Client: The target is the protein with UniProt accession B1L550, or possibly one domain of it.

Target sequence: MRLPEELLERARDIHSEAPSHRIKLDRVGSFGLKVPVEFKGFLLLAEADVWVSLPEGRRGVDLSRQVEAIYELSNPPKDPFSLCREAAISLLEKLNYADSSGVSIRFDAPLQDGESLKYYGVEISSIASDEIINKIRVEILGMTACPCTAELIRAYKSSEIAATHTQRSLGILEVSTKAEHPDPDKLASIIERAMSSPLRTYTKRPDEGGLVIRSLSNARLAEDVVREMIHLFLEEFGHLPEDTHILAAVRSMESVHMHDIYAERSFSLDEIRKEISSH

Starting minibinder: SEFTVEIERNGVRITITVEVDGKTIRITVEIEKDGRRIRFLYVITDPEKLEKILKEIERIIRMFGPDPEEVKRLIEEARRLAEEILERL

A model of the two together, with the target as the first chain:
């Protein structure tokens, strides 16, 4: 049912009124939108949030305009990173009372894994004001092998035993920068290379054996996985603006414990360079 | 090395600045309309990304209402200058 458009002339514009309590709001928006995206030739279903700031003198946000802005840009489906940045700027242009806008987009990214695919988690955001701040979080599973148990078993005086516990570990890289979003595949590769070995969708027995041997030969503490992620990140993305902020973390689902181990470091490029150069 | 291309029409000012530092190309876009200024940045180390980035910049600029043909010429000028620098690398 469609109501007569003539009613718009008689109804108050509630959104443009001043509120009874003049308090600015930081994020007013529509969350959990389903949007199609195109990523490396795949059509994916993503989840998006859109918002704007609301000044203390305006009662409400034009929420239908927010939803319209991102859906207009999502048809036909396109690259989620372009969509994220474009939608954030579009919101700021369309809702001129806002000081800032934001968009976040979440999806599972496909990654070639031999003849098959595996997937890793991606969440991106863009916050627009007088500048644009772009953030990306990548999460991917890998295998870690405990070096402490490996050393204890070696010291047991059995040169025939090369053993330690292995487990899945979740690696996390989060980057906040004024530049465009870093390539998620490169971030995922950094995480996987920092682990003892990558995980595969499936393997045949000879390849599985090789994967296990690689993991045992590259045993790493969760702390050292994080340090390696930082080292590899600096090699690949050292060209980003100096105020770029990074979080590197690992959550290891230790196979011999009832609990997880966690290691994390956050830093700016400026900060970490000073820290490294002081040694 | 650095160059700037711009248009200004009907109260909208658009500036694209391209700066090359070694293998890195930095593209800064500034849009001014109705007293508001928005600045955004791209940092290119893979020249194959240039075309996709320029298409995104074009779509963003068109949101602010300049004549589509003027935007197209601005983007093509920025493309030629950026590609000329890349060919020297």
């Amino acid at each position: 049912m469609r109501l007569p458009e003539e009613l718009l002339e008689r109804a108050r514009d509630i959104h443009s009124e001043a509120p009874s309590h003049r308090i600015k709001l930081d994020r007013v928006g529509s969350f959990g939108l389903k949007v199609p995206v195109e990523f490396k030739g795949f059509l994916l279903l993503a989840e998006a949030d859109v918002w704007v700031s609301l000044p203390e003198g305006r009662r409400g946000v034009d929420l239908s305009r927010q939803v319209e802005a991102i859906y207009e840009l999502s048809n036909p489906p396109k690259d989620p990173f372009s969509l994220c940045r474009e939608a954030a700027i579009s919101l700021l242009e369309k809702l001129n009372y806002a000081d800032s806008s934001g968009v976040s987009i979440r999806f599972d990214a496909p990654l070639q894994d031999g003849e098959s695919l595996k997937y890793y988690g991606v969440e991106i955001s863009s916050i627009a004001s007088d500048e644009i701040i772009n953030k990306i979080r990548v999460e991917i599973l890998g295998m870690t092998a405990c070096p402490c148990t490996a050393e204890l078993i070696r010291a047991y005086k059995s040169s025939e035993i090369a053993a330690t516990h292995t487990q899945r570990s979740l690696g996390i890289l989060e980057v906040s920068t004024k530049a465009e979003h870093p390539d998620p595949d490169k971030l995922a590769s950094i995480i996987e290379r920092a682990m003892s070995s990558p995980l595969r969708t499936y393997t045949k027995r000879p390849d599985e054996g090789g994967l296990v041997i690689r993991s045992l030969s590259n045993a790493r503490l969760a702390e050292d996985v994080v340090r390696e992620m930082i080292h590899l990140f600096l090699e690949e993305f050292g060209h980003l603006p100096e105020d770029t902020h990074i979080l590197a973390a690992v959550r290891s689902m230790e196979s011999v414990h009832m609990h997880d181990i966690y290691a994390e470091r956050s830093f700016s490029l400026d900060e970490i360079r000073k820290e490294i150069s002081s040694h | 090395s650095e160059f700037t291309v711009e248009i200004e029409r009907n109260g909208v000012r658009i500036t694209i600045t391209v700066e090359v530092d070694g293998k890195t190309i930095r593209i800064t876009v500034e849009i001014e309309k109705d007293g508001r200024r928005i600045r955004f940045l791209y940092v290119i180390t893979d020249p194959e990304k240039l075309e996709k980035i320029l298409k995104e910049i074009e779509r963003i600029i068109r949101m602010f209402g300049p004549d589509p043909e003027e935007v197209k010429r601005l983007i093509e000028e920025a493309r030629r200058l950026a590609e000329e620098i890349l060919e020297r690398l």

Consultant: All the structures and binding effects we discuss are computed, not measured in a laboratory.

Client: The first mutant is Ile38→His/Tyr42→His/Thr45→Leu/Arg59→Tyr. Binder Ile38, Tyr42 and Thr45 touch target Leu92, Glu180 and His239 respectively, and Arg59 forms a salt bridge with target Glu86. Does this improve or worsen binding?

Consultant: It greatly worsens predicted binding, so the starting design remains the incumbent. The mutant cannot be placed reliably on the target. Losing a salt bridge and hydrophobic packing may contribute, but no single mutation can be blamed.

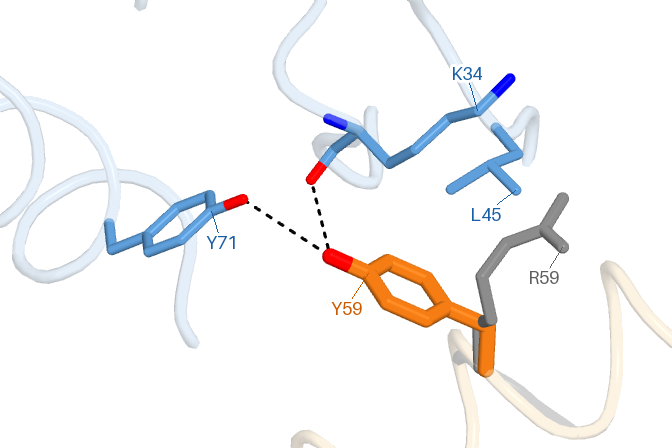
Arg59→Tyr near target Lys34, Leu45 and Tyr71 (blue), with the old side chain gray, the new one orange and the old binder overlaid on the new pose. Each close-up shows one of several predicted models, with close polar atoms joined by dashes; the discussion ignores those that don't recur across predictions.

Client: Binder Arg36 hydrogen-bonds to the target backbone at Leu92, Asn96 and Ala98. Tyr42 touches target Glu180, and Glu56 bonds with target Ser82 and Arg85. Does Arg36→Ser/Tyr42→His/Glu56→Met reduce affinity?

Consultant: Yes, predicted affinity falls sharply, and the incumbent stays. Again the binding arrangement is uncertain. Serine lacks arginine's reach and methionine lacks glutamate's charge, so polar anchors are probably lost. Both mutants so far share Tyr42→His, which could also matter.

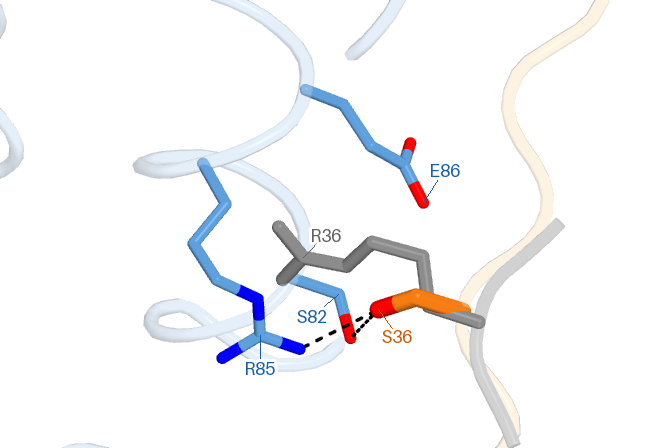
Arg36→Ser near target Ser82, Arg85 and Glu86, with the old binder overlaid on the new pose.

Client: Ile7→Ala/Thr24→Glu/Asp46→Ser/Pro66→Leu replaces residues that make no lasting contact with the target. Is it a gain-of-affinity combination?

Consultant: Yes, predicted affinity improves, and all four mutations are carried forward. Only Glu24, on the binder's third strand, gains a contact, resting against target His239. That may help, though the other mutations could act through the binder's fold or loops.

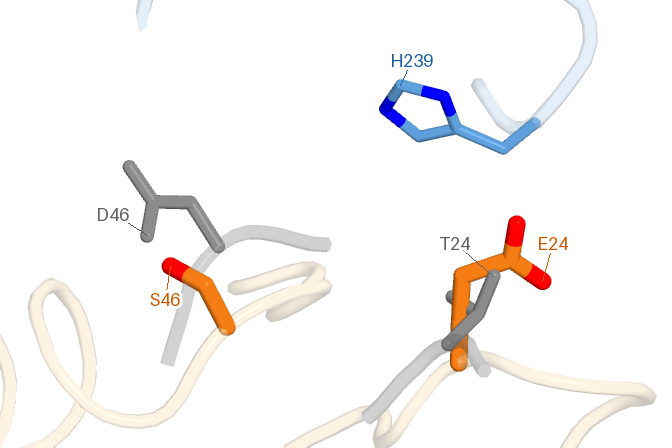
Thr24→Glu/Asp46→Ser with target His239.

Client: Binder Leu41, on the fourth strand, lies against target Lys178 and Ala179 and pairs backbones with Glu180. Thr17 has no regular partner. Predict the consequence of Thr17→Glu/Leu41→Met for target engagement.

Consultant: Probably no change, so the incumbent holds. Glu17 stays out of contact, while the flexible Met41 touches target Lys178 and Pro241. Binder Arg37 gains a salt bridge to target Asp130, but binder Val43 and Thr45 lose some packing, so the effects may cancel.

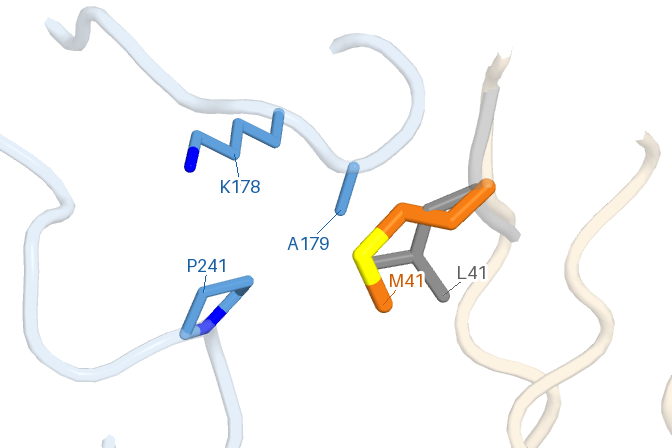
Leu41→Met with target Lys178, Ala179 and Pro241.

Client: Leu41→Met/Ile53→Tyr changes the same leucine along with Ile53, which only grazes target Glu180 from the binder's first helix. Is this a stronger binder than the incumbent?

Consultant: No, it is predicted to be equivalent and is not kept. Met41 again reaches target Pro241, and the larger Tyr53 settles against Glu180. However, binder Tyr42 loses its contact with that glutamate, which suggests that packing is merely redistributed.

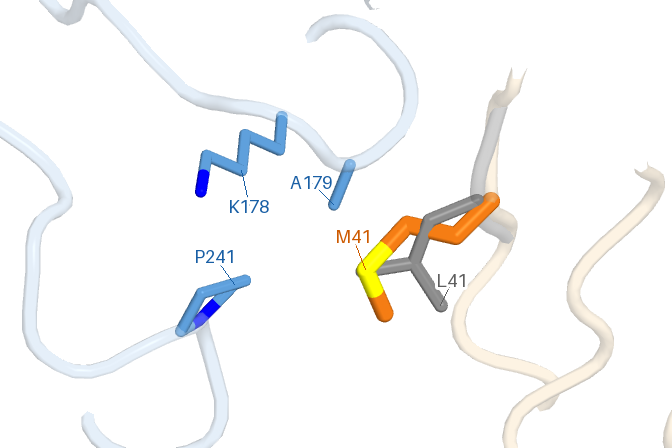
Leu41→Met beside target Lys178, Ala179 and Pro241.

Client: Binder Leu50, in the first helix, and Leu66, in a loop, do not consistently touch the target. Describe how Leu50→Phe/Leu66→Ala binds compared with the incumbent.

Consultant: It is expected to bind about as well, and the incumbent stays. Neither new residue engages the target. Binder Arg39 gains a salt bridge to target Glu131 but loses a backbone bond to Ile132. Binder Glu24 also leaves target His239, so that contact may be dispensable.

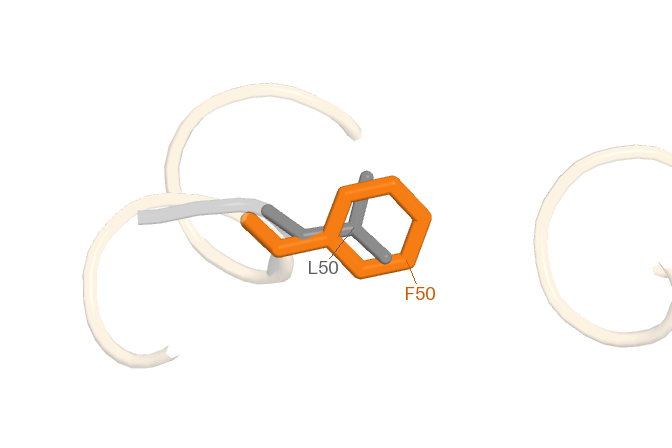
Leu50→Phe, with no target residue close enough to show.

Client: Glu6→Thr/Thr15→Arg/Leu41→Met alters two strand residues outside the interface, plus the leucine beside target Lys178 and Ala179. Does it improve or worsen binding?

Consultant: Neither; it looks neutral in the prediction and is set aside. Met41 again exchanges target Ala179 for Pro241. A new salt bridge from binder Arg39 to target Glu131 may offset the one lost between binder Lys52 and target Asp79.

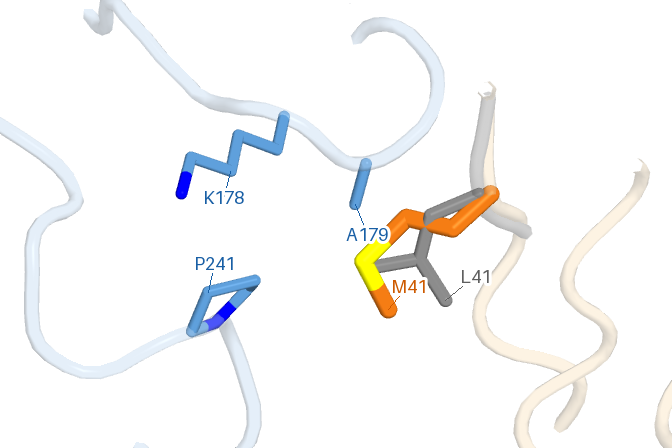
Leu41→Met and target Lys178, Ala179 and Pro241.

Client: Thr17→Glu/Leu41→Met/Ile53→Tyr/Ala82→Ile revisits that leucine and the isoleucine near target Glu180. Binder Thr17 and Ala82, the latter in the second helix, lack stable target contacts. Does this reduce affinity?

Consultant: No, predicted affinity rises slightly, making this the incumbent. Met41 meets target Lys178 and Pro241, Tyr53 meets Glu180, and binder Arg37 pairs with target Asp130. Glu17 and Ile82 remain outside the interface. Three of these mutations appear in earlier neutral mutants, so the gain could come from combining them or from an indirect effect of Ile82.

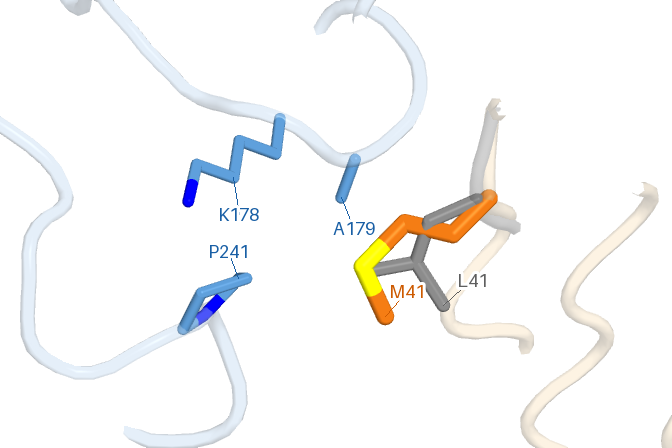
Leu41→Met near target Lys178, Ala179 and Pro241.

Client: Binder Glu19, on the second strand, has no persistent target partner. Is Glu19→Thr a gain-of-affinity substitution?

Consultant: No, computed affinity is essentially unchanged, so Glu19 stays. Threonine generally suits strands, but it finds no partner either. The bridge from binder Arg37 to target Asp130 and the contact of binder Tyr42 with target Glu180 both disappear at no evident cost.

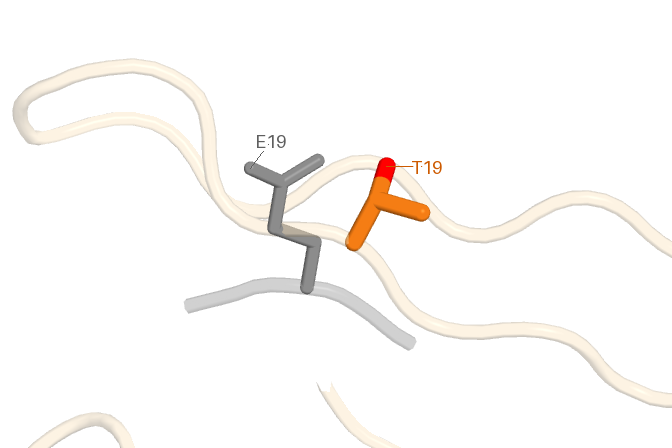
Glu19→Thr, with no target residue in range.

Client: Binder Met63, in the first helix, nestles against Leu73, Glu86 and Ser90 on the target's helices. Glu19 and Thr28 lie outside the interface. What do you predict for engagement with Glu19→Thr/Thr28→Val/Met63→Leu?

Consultant: Probably no change, and the incumbent holds. Thr19 and Val28 add no contacts, while the shorter Leu63 retains only target Ser90. Methionine's extra reach seems unnecessary here.

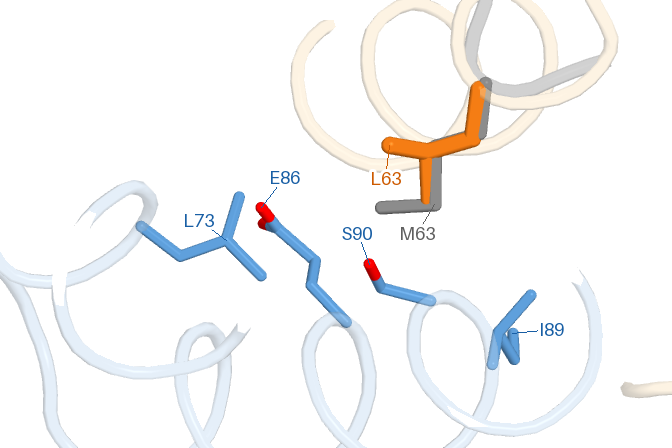
Met63→Leu with target Leu73, Glu86, Ile89 and Ser90.

Client: Binder Glu30, on the third strand, and Lys55, in the first helix, make no sustained target contact. Is Glu30→Thr/Lys55→Glu a stronger binder?

Consultant: No, it is modelled as equivalent and is not adopted. Neither replacement engages the target, which may explain why the charge changes are tolerated. Binder Tyr53 gains a hydrogen bond to target Glu180, while binder Arg26 loses one to the backbone of target His239.

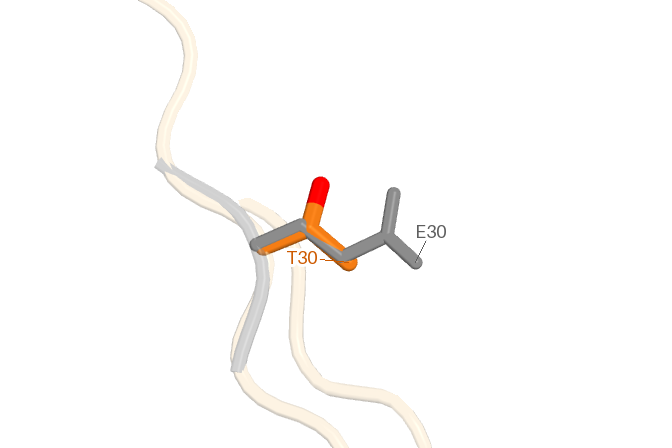
Glu30→Thr, with no target residue nearby.

Client: Ser46→Asp/Met63→Leu restores the original residue at a noncontacting loop position and again replaces the methionine touching target Leu73, Glu86 and Ser90. How does it bind compared with the incumbent?

Consultant: Much as the incumbent does, by prediction, so neither mutation is kept. Asp46 has no regular partner and Leu63 touches only target Ser90, again suggesting that leucine is sufficient.

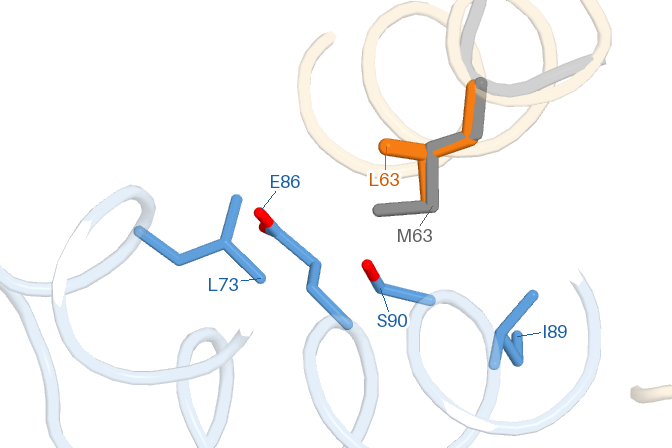
Met63→Leu beside target Leu73, Glu86, Ile89 and Ser90.

Client: Thr45→Val/Ser46→Asp/Met63→Leu/Leu66→Val adds two loop mutations to that pair. Binder Thr45 rests on target His239, while Leu66 is out of contact. Does this improve or worsen binding?

Consultant: It slightly improves predicted binding and becomes the incumbent. Val45 keeps the contact with target His239, Leu63 touches Ser90, and Asp46 and Val66 stay unengaged. Since Ser46→Asp/Met63→Leu alone looks neutral, one or both valines probably contribute. Swapping threonine's hydroxyl for a methyl may suit the histidine ring, but the contacts do not settle this.

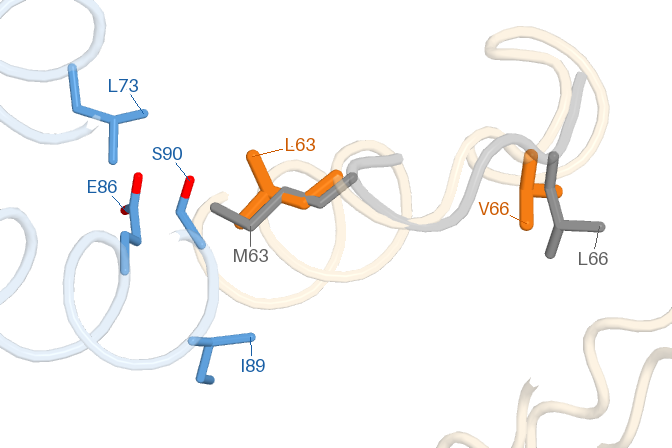
Met63→Leu/Leu66→Val with target Leu73, Glu86, Ile89 and Ser90.

Client: Binder Arg36, on the fourth strand, leans on target Leu92 and hydrogen-bonds to the backbone of Leu92, Asn96 and Ala98. Does Arg36→His reduce affinity?

Consultant: Yes, predicted affinity decreases, so Arg36 stays. His36 holds none of those contacts, probably because it is too short and cannot donate hydrogen bonds to several backbone carbonyls as arginine can. Binder Arg26, Ile38 and Val43 also lose contacts.

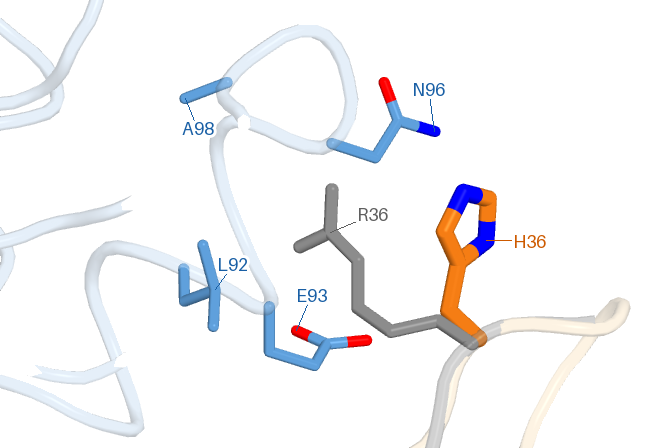
Arg36→His with target Leu92, Glu93, Asn96 and Ala98.

Client: Which design is best overall?

Consultant: The incumbent, which is predicted to bind far better than the start. It carries Ile7→Ala/Thr17→Glu/Thr24→Glu/Leu41→Met/Thr45→Val/Ile53→Tyr/Met63→Leu/Pro66→Val/Ala82→Ile.

Final sequence: SEFTVEAERNGVRITIEVEVDGKEIRITVEIEKDGRRIRFMYVIVDPEKLEKYLKEIERIIRLFGVDPEEVKRLIEEARRLIEEILERL

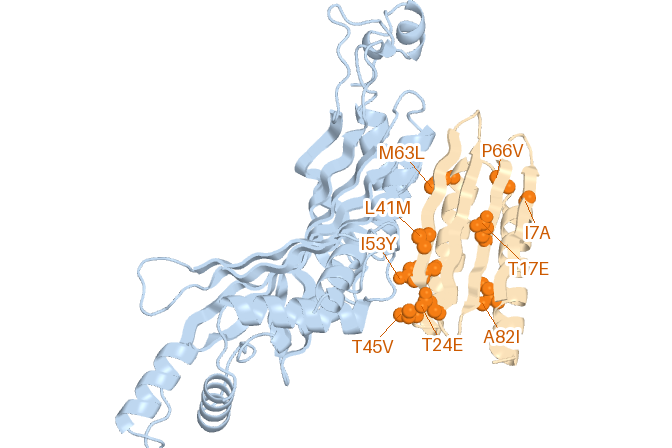
The final complex, with the target pale blue, the binder pale orange and side chains that differ from the start as orange spheres.

Client: What does this target want from a binder?

Consultant: The predictions favor a strand and a helix working together. On the binder's strand, the clearest preference is for a long hydrogen-bond donor, Arg36, reaching the target backbone. The backbone of Arg39 pairs with target Asp130 and Ile132, and that of Val43 bonds to Glu180.

Hydrophobic binder residues Ile38, Phe40, Ile60 and Phe64 cover the patch around target Ile89 and Ile132. Binder Lys33, Lys52, Glu56 and Arg59 complement target Glu93, Asp79, Arg85 and Glu86 respectively. None of these is mutated alone, so their importance is inferred mainly from the structure.

The favored design also puts Val45 against target His239 and Tyr53 against Glu180, though neither has an isolated benefit. Binder positions 41 and 63 appear to accept either leucine or methionine. The predictions argue against shortening Arg36, and against combinations that replace Tyr42 with histidine while removing the salt bridge of Glu56 or Arg59.